The site on this bacterial PIN domain-containing protein poses a mixed chemical problem. Its largely helical surface sets hydrophobic side chains among carboxylates and amides, so a binder must cover the nonpolar groups without stranding the polar ones away from water or a partner. The binder here is a nanobody. Every structure and outcome reflects how a predictive model sees the interface, and none is a laboratory measurement.

Target sequence: MVYLIDTNIIIRFLIGDNDEHLALSSEYFRQIENGEIQAEILSEVLMEAYFVLTKFYKIDEAEVLQDLKAILCLEGVVNRDKAILIETLNIIEHKHIDFVDALICAKCRLQNYKKLSFDKDLDKC

Starting nanobody: QVQLVETGGGLVQPGGSLRLSCTASGFPVELFYMNWVRQAPGKGLEWLSGIRGSGGDTYYADSVKGRFTISRDNAKNTLYLQMNSLQPDDTAVYFCARQFRLLPRGEFDYWGQGTQVTVSS

Predicted complex (target, then binder):
């Protein structure tokens, strides 16, 4: 069985501002990492987590990107698009473009898509 | 399976040096904040040093600053602690511990089994 992770599972785990939710999310991530359960993280959930951590919580971008990549790399995270999501985060780190543009770039790089865009930031792919 | 295995402990005379190793499996060390922690006989846990996943920044407790050096070799997925000028009060079990960067300091989600360091004449 493959679970979909809600954004708040990620936020409560990384921020730790609610003891009950931290205990639950920590147990879920332990099970996911050990392969006891399997999970997928939708690109939309990853984007929301990135935005909430960087813009609402004002956490340094490099730290947020490191933690989100660490979560994506857990053994029980079984996204078929895992490599695309990791590449998206790498592109954000190096190119300083927004999440959606980075995701488009990642798919073009890894899956041979071509892009239609007026956005000069996408030329930075 | 996440696993952390410490090696390199042993008996050393005062003033001596040891290098501890922590080999990780099941995750890449460069994506996590990695730490060394020790527990002396009859004492609580003492955080010693940490190394940041991105950028490789290092941090030290005042008690070991200047004597201990944390490092890592990402190709070997291994964390190191170089310990110099060892004294009898450095006698402890030394653990490596993994941390997500955003968690409060001291909240480690995986620990090794530890390696014994004994400093005596």
């Amino acid at each position: 069985m493959v679970y979909l992770i809600d954004t708040n599972i990620i936020i409560r785990f990384l921020i730790g501002d609610n003891d009950e939710h931290l205990a639950l999310s920590s147990e879920y991530f332990r099970q996911i990492e050990n392969g006891e359960i399997q999970a997928e993280i939708l690109s939309e959930v990853l984007m929301e987590a990135y935005f909430v951590l960087t813009k609402f919580y004002k956490i340094d971008e490099a730290e947020v990107l490191q933690d989100l990549k660490a979560i994506l790399c857990l053994e029980g995270v079984v996204n078929r698009d895992k490599a695309i999501l990791i590449e998206t985060l790498n592109i954000i780190e190096h190119k300083h473009i927004d999440f959606v543009d980075a995701l488009i770039c990642a798919k073009c790089r890894l899956q041979n898509y071509k892009k239609l865009s007026f956005d000069k930031d996408l030329d930075k792919c | 399976q996440v696993q952390l295995v410490e090696t390199g402990g042993g008996l050393v005379q005062p003033g001596g040096s040891l290098r501890l190793s922590c080999t990780a499996s099941g995750f890449p060390v460069e994506l996590f904040y990695m730490n060394w922690v020790r527990q002396a006989p009859g004492k609580g846990l003492e955080w010693l040093s940490g190394i940041r996943g991105s950028g490789g920044d290092t941090y030290y407790a005042d008690s070991v600053k200047g004597r201990f050096t944390i490092s890592r070799d990402n190709a070997k997925n291994t964390l190191y602690l170089q310990m110099n000028s060892l004294q009898p009060d450095d006698t402890a079990v030394y653990f490596c511990a993994r941390q997500f960067r955003l968690l409060p300091r001291g909240e480690f989600d995986y620990w090794g089994q530890g390696t014994q360091v004994t400093v005596s004449s």

## Round 1: F100N+L102V

When F100N+L102V is introduced into CDR3 of the starting design, predicted binding declines sharply. Originally, F100 lies against the target's F13, L14, D67, A70 and I71, while L102 meets target L14 and I59 and hydrogen-bonds to D67 through backbone. The variant cannot be placed reliably. A polar amide probably suits this mostly greasy patch poorly, although the shorter valine may share the blame.

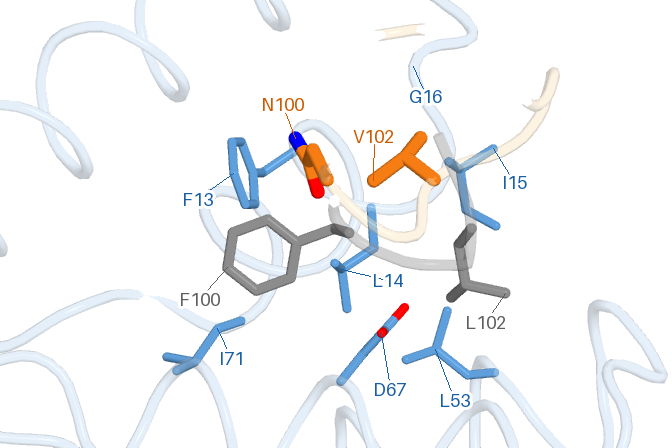
F100N+L102V is overlaid on the earlier pose near target F13, L14, D67 and I71, with old side chains gray, new ones orange and target residues blue. Each close-up shows one of several predicted models, with close polar atoms joined by dashes; the text goes by what most predictions agree on, which may be fewer bonds.

## Round 2: L31G

Predicted binding with L31G worsens. The CDR1 leucine rests on target K69, A70 and C73, whereas glycine only grazes Q66 and A70. Removing the side chain likely sacrifices nonpolar packing and may loosen the loop.

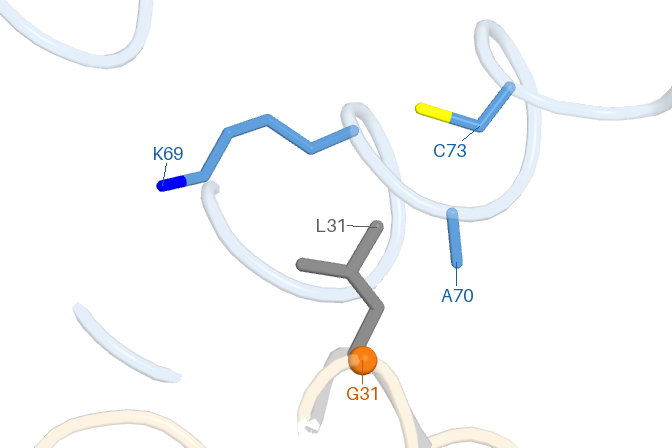
L31G is shown beside target K69, A70 and C73.

## Round 3: R52S+S54T

The complex bearing R52S+S54T is predicted to be looser than with the current lead, still the starting design. In CDR2, R52 forms a salt bridge with target E63, and S54 has a backbone hydrogen bond to target Q66. No dependable pose emerges for the variant. Serine cannot replace the ion pair, but the two changes are not separated.

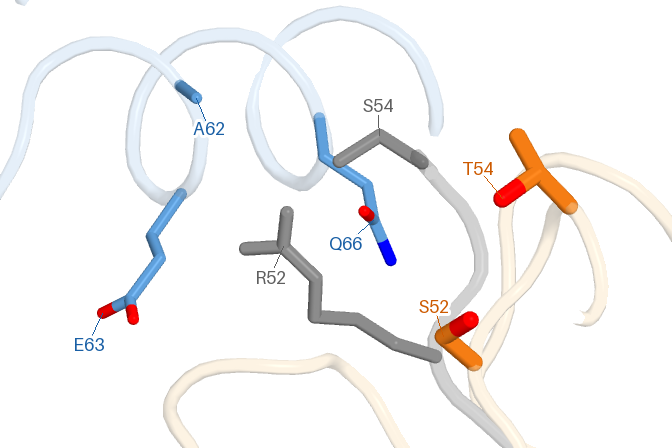
R52S+S54T is shown near target A62, E63 and Q66.

## Round 4: R52K

When R52K enters the current lead, modelled binding declines. Lysine keeps the positive charge yet scarcely reaches target E63, losing the packing and salt bridge. Charge alone thus seems insufficient, and arginine's reach or flat end group may matter.

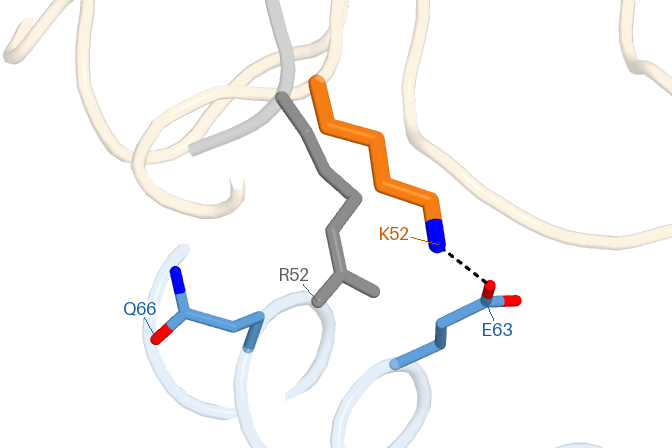
R52K is shown beside target E63 and Q66.

## Round 5: F32I+R98Y

Computed binding with F32I+R98Y worsens greatly. In the lead, F32 of CDR1 covers target A70, and R98 of CDR3 pairs with target E33. The variant's placement is uncertain. Losing the aromatic ring, the ion pair or both could be responsible.

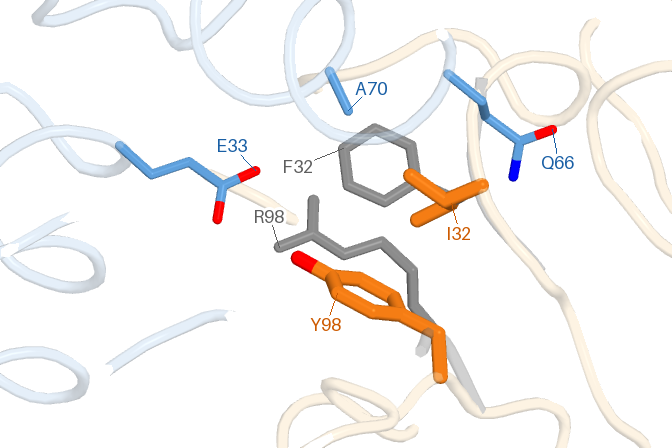
F32I+R98Y is overlaid on the earlier pose near target E33, Q66 and A70.

## Round 6: G26H+R52W

The complex bearing G26H+R52W is predicted to be tighter, and this design becomes the current lead. In CDR1, H26 hydrogen-bonds to target E75, where glycine had no lasting contact. W52 gives up the E63 salt bridge and only brushes target Q66. Meanwhile, binder R101 gains contacts with target L14 and the F13 backbone, and L102 leaves target I59. The histidine's bond is a plausible benefit, but neither change can be credited alone.

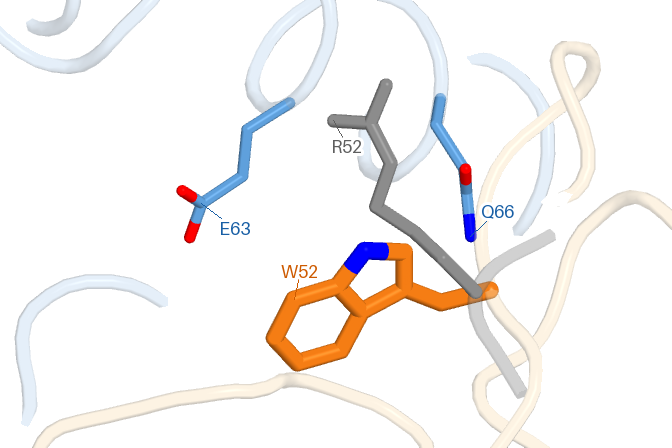
R52W is shown beside target E63 and Q66.

## Round 7: P28D

When P28D is introduced, predicted binding declines. Neither residue at this CDR1 position holds a target contact. Binder L31 loses target K69, while L103 gains target I15. The effect appears indirect, and these shifts do not clearly explain it.

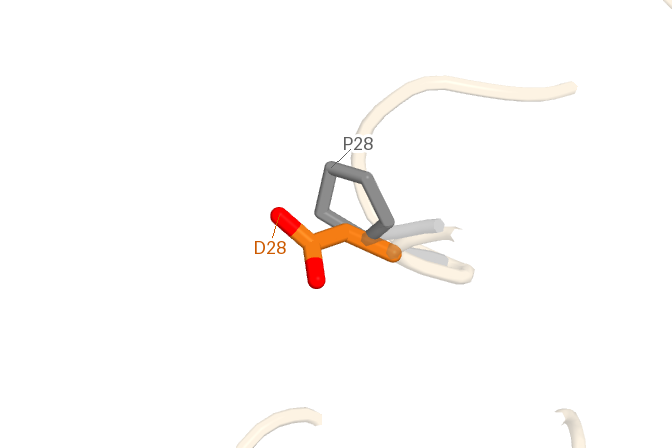
P28D is shown with no target residue close enough to draw.

## Round 8: Y110R

Modelled binding with Y110R improves, and the change is kept. At the end of CDR3, the lead's tyrosine hydrogen-bonds to target N34. Arginine preserves that bond and adds a salt bridge to target E33, perhaps also offsetting repulsion from the binder's nearby D109. Elsewhere, H26 gains packing against target E75 and W52 against A62 and E63, although binder Y33 and F100 shed some contacts.

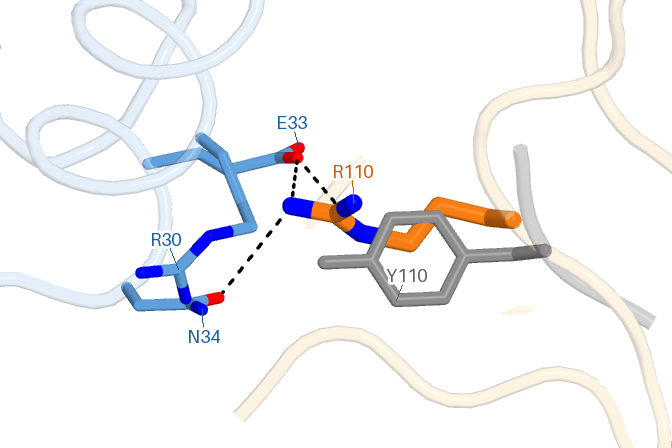
Y110R is shown beside target R30, E33 and N34.

## Round 9: L31H+R98T

The complex bearing L31H+R98T is expected to be much looser than with the current lead. A polar ring replaces the leucine lying on target K69, A70 and C73, and threonine cannot sustain the salt bridge to target E33. No trustworthy pose remains. Both variants lacking R98 fare very poorly, which suggests that it matters, though each carries a second change.

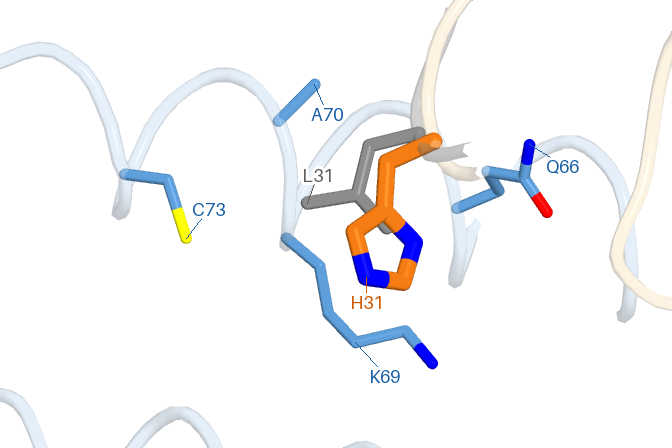
L31H is overlaid on the earlier pose near target Q66, K69, A70 and C73.

## Round 10: W52S+L102A

When W52S+L102A enters the current lead, computed binding declines. Serine loses the tryptophan's packing on target A62, E63 and Q66. Alanine retains target L14 but lacks the I59 contact and backbone bond to D67 that L102 makes in this lead. Binder F100 and R101 also lose their hold on D67. Together, the smaller side chains seem to leave the site underfilled.

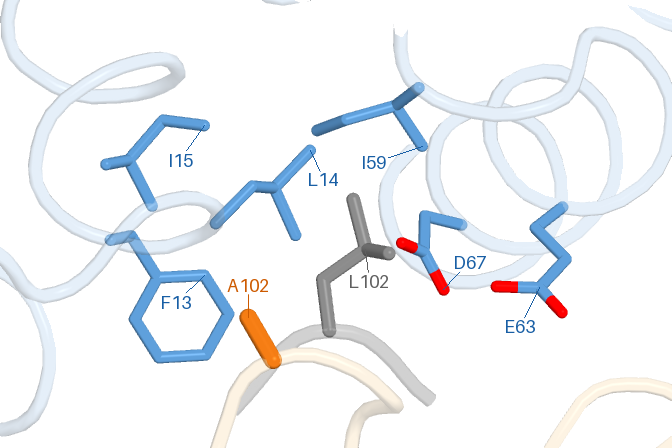
L102A is shown near target L14, I59 and D67.

## Round 11: H26G+W52R

Predicted binding with H26G+W52R worsens. Restoring both starting residues recovers the salt bridge to target E63 but forfeits the contacts with E75, A62 and Q66. This agrees with round 6 in favoring the histidine and tryptophan pair, again without dividing the credit.

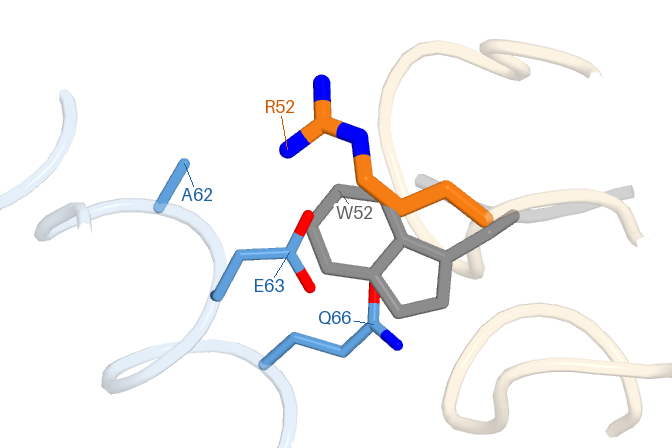
W52R is shown beside target A62, E63 and Q66.

## Round 12: F27Y+E30D

The complex bearing F27Y+E30D is predicted to be far looser. Before and after these conservative CDR1 changes, position 27 merely skims target E33, and position 30 target Q66. However, L31 loses target K69, and W52 loses target A62 and E63. Altered loop shape is possible, but the direct contacts do not explain so large a loss.

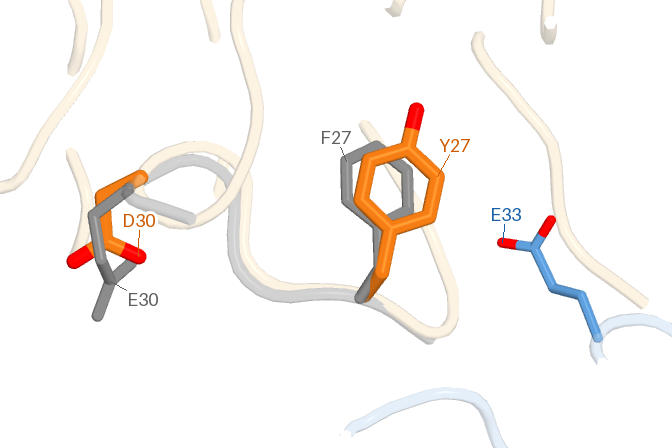
F27Y+E30D is shown with target E33.

## Round 13: P28D+Q99R

When P28D+Q99R is introduced, modelled binding improves markedly, and both changes are carried forward. Neither position engages the target steadily, before or after, and L31 loses target K69, so the contacts leave the gain unexplained. P28D alone was unfavorable in an earlier lead, which points tentatively to R99 in CDR3 or to the combination, perhaps acting through loop conformation.

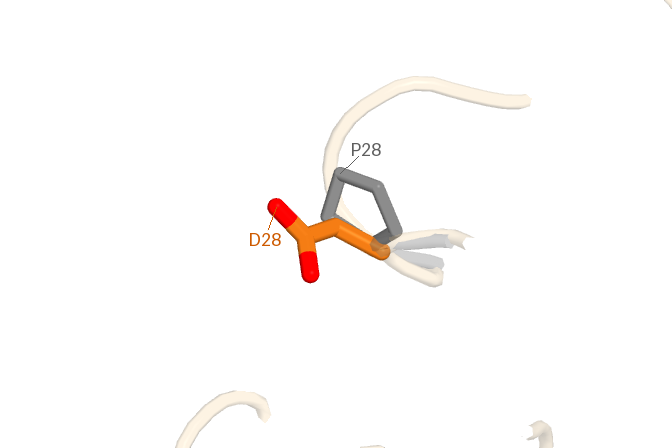
P28D is shown without target residues, none being near enough.

## Round 14: L103S

Computed binding with L103S improves, giving a new lead. The CDR3 leucine only grazes target F13, L14 and L22, and serine makes no persistent contact. Hydrogen bonds appear from binder R105 to the target's G16 backbone and, once more, from R110 to target N34. A small polar residue may suit this poorly packed position and let its neighbors settle.

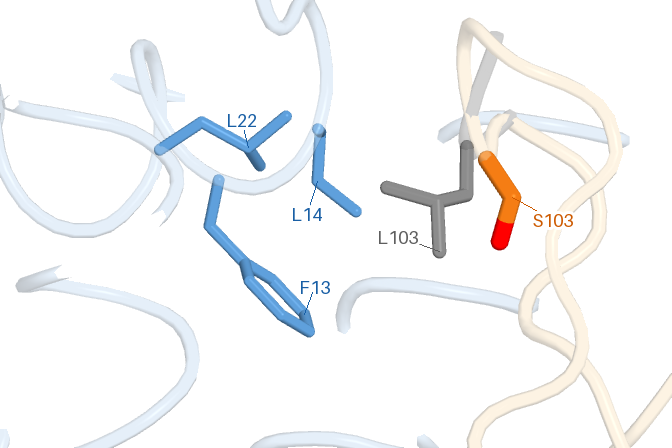
L103S is shown near target F13, L14 and L22.

## Round 15: R105H

The complex bearing R105H is predicted to be about as tight as with the current lead, which is retained. In CDR3, R105 bonds to the target's G16 backbone and forms a salt bridge with D19, whereas histidine lightly touches G16, D19 and L22. Those polar bonds may gain little over the interactions with water that they replace.

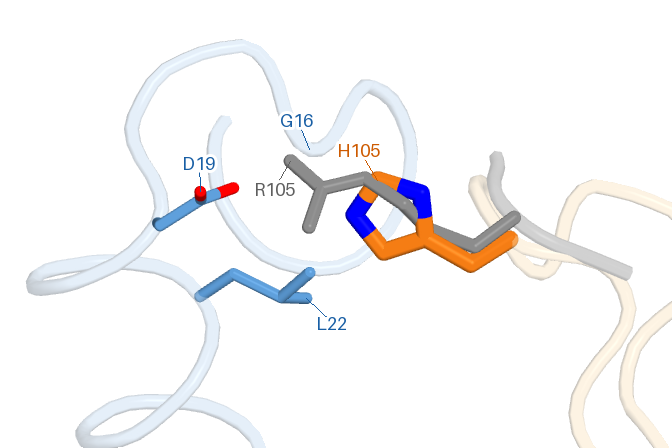
R105H is shown beside target G16, D19 and L22.

## The resulting interface

The best design comes from round 14. It carries G26H+P28D+R52W+Q99R+L103S+Y110R and is predicted to bind far better than the start, with a confidently modelled interface.

Final nanobody: QVQLVETGGGLVQPGGSLRLSCTASHFDVELFYMNWVRQAPGKGLEWLSGIWGSGGDTYYADSVKGRFTISRDNAKNTLYLQMNSLQPDDTAVYFCARRFRLSPRGEFDRWGQGTQVTVSS

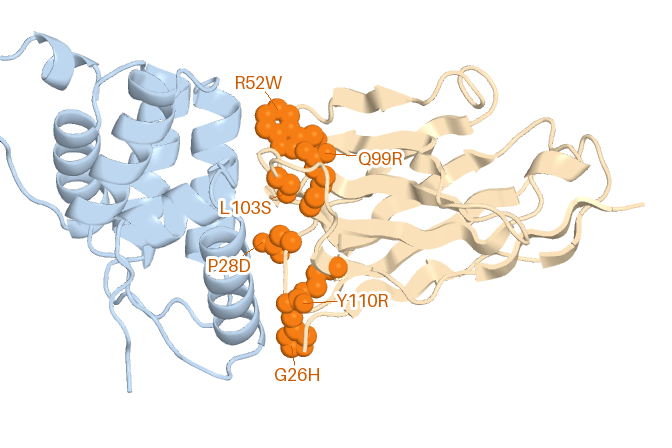
The final complex is shown with the target pale blue, the binder pale orange and side chains that differ from the start as orange spheres.

The predictions favor a hydrophobic center, with binder F100 and L102 over the patch around target L14, and L31 and F32 over target A70. Of these, only position 31 is varied alone. Around that center they favor partners for the target's carboxylates: arginines at binder 98 and 110 facing E33, and backbone bonds from R101 and L102 to D67. Histidine at 26, facing target E75, is favored jointly with a broad tryptophan at 52 over target A62, E63 and Q66. Away from direct contact, they prefer serine at 103 and D28 paired with R99, while position 105 accepts arginine or histidine.

The predictions argue against shrinking the central hydrophobic residues or making them polar, against lysine or serine at 52, and against combinations that remove R98. They also disfavor P28D alone and F27Y+E30D, so binder positions with little direct contact should not be assumed free to vary.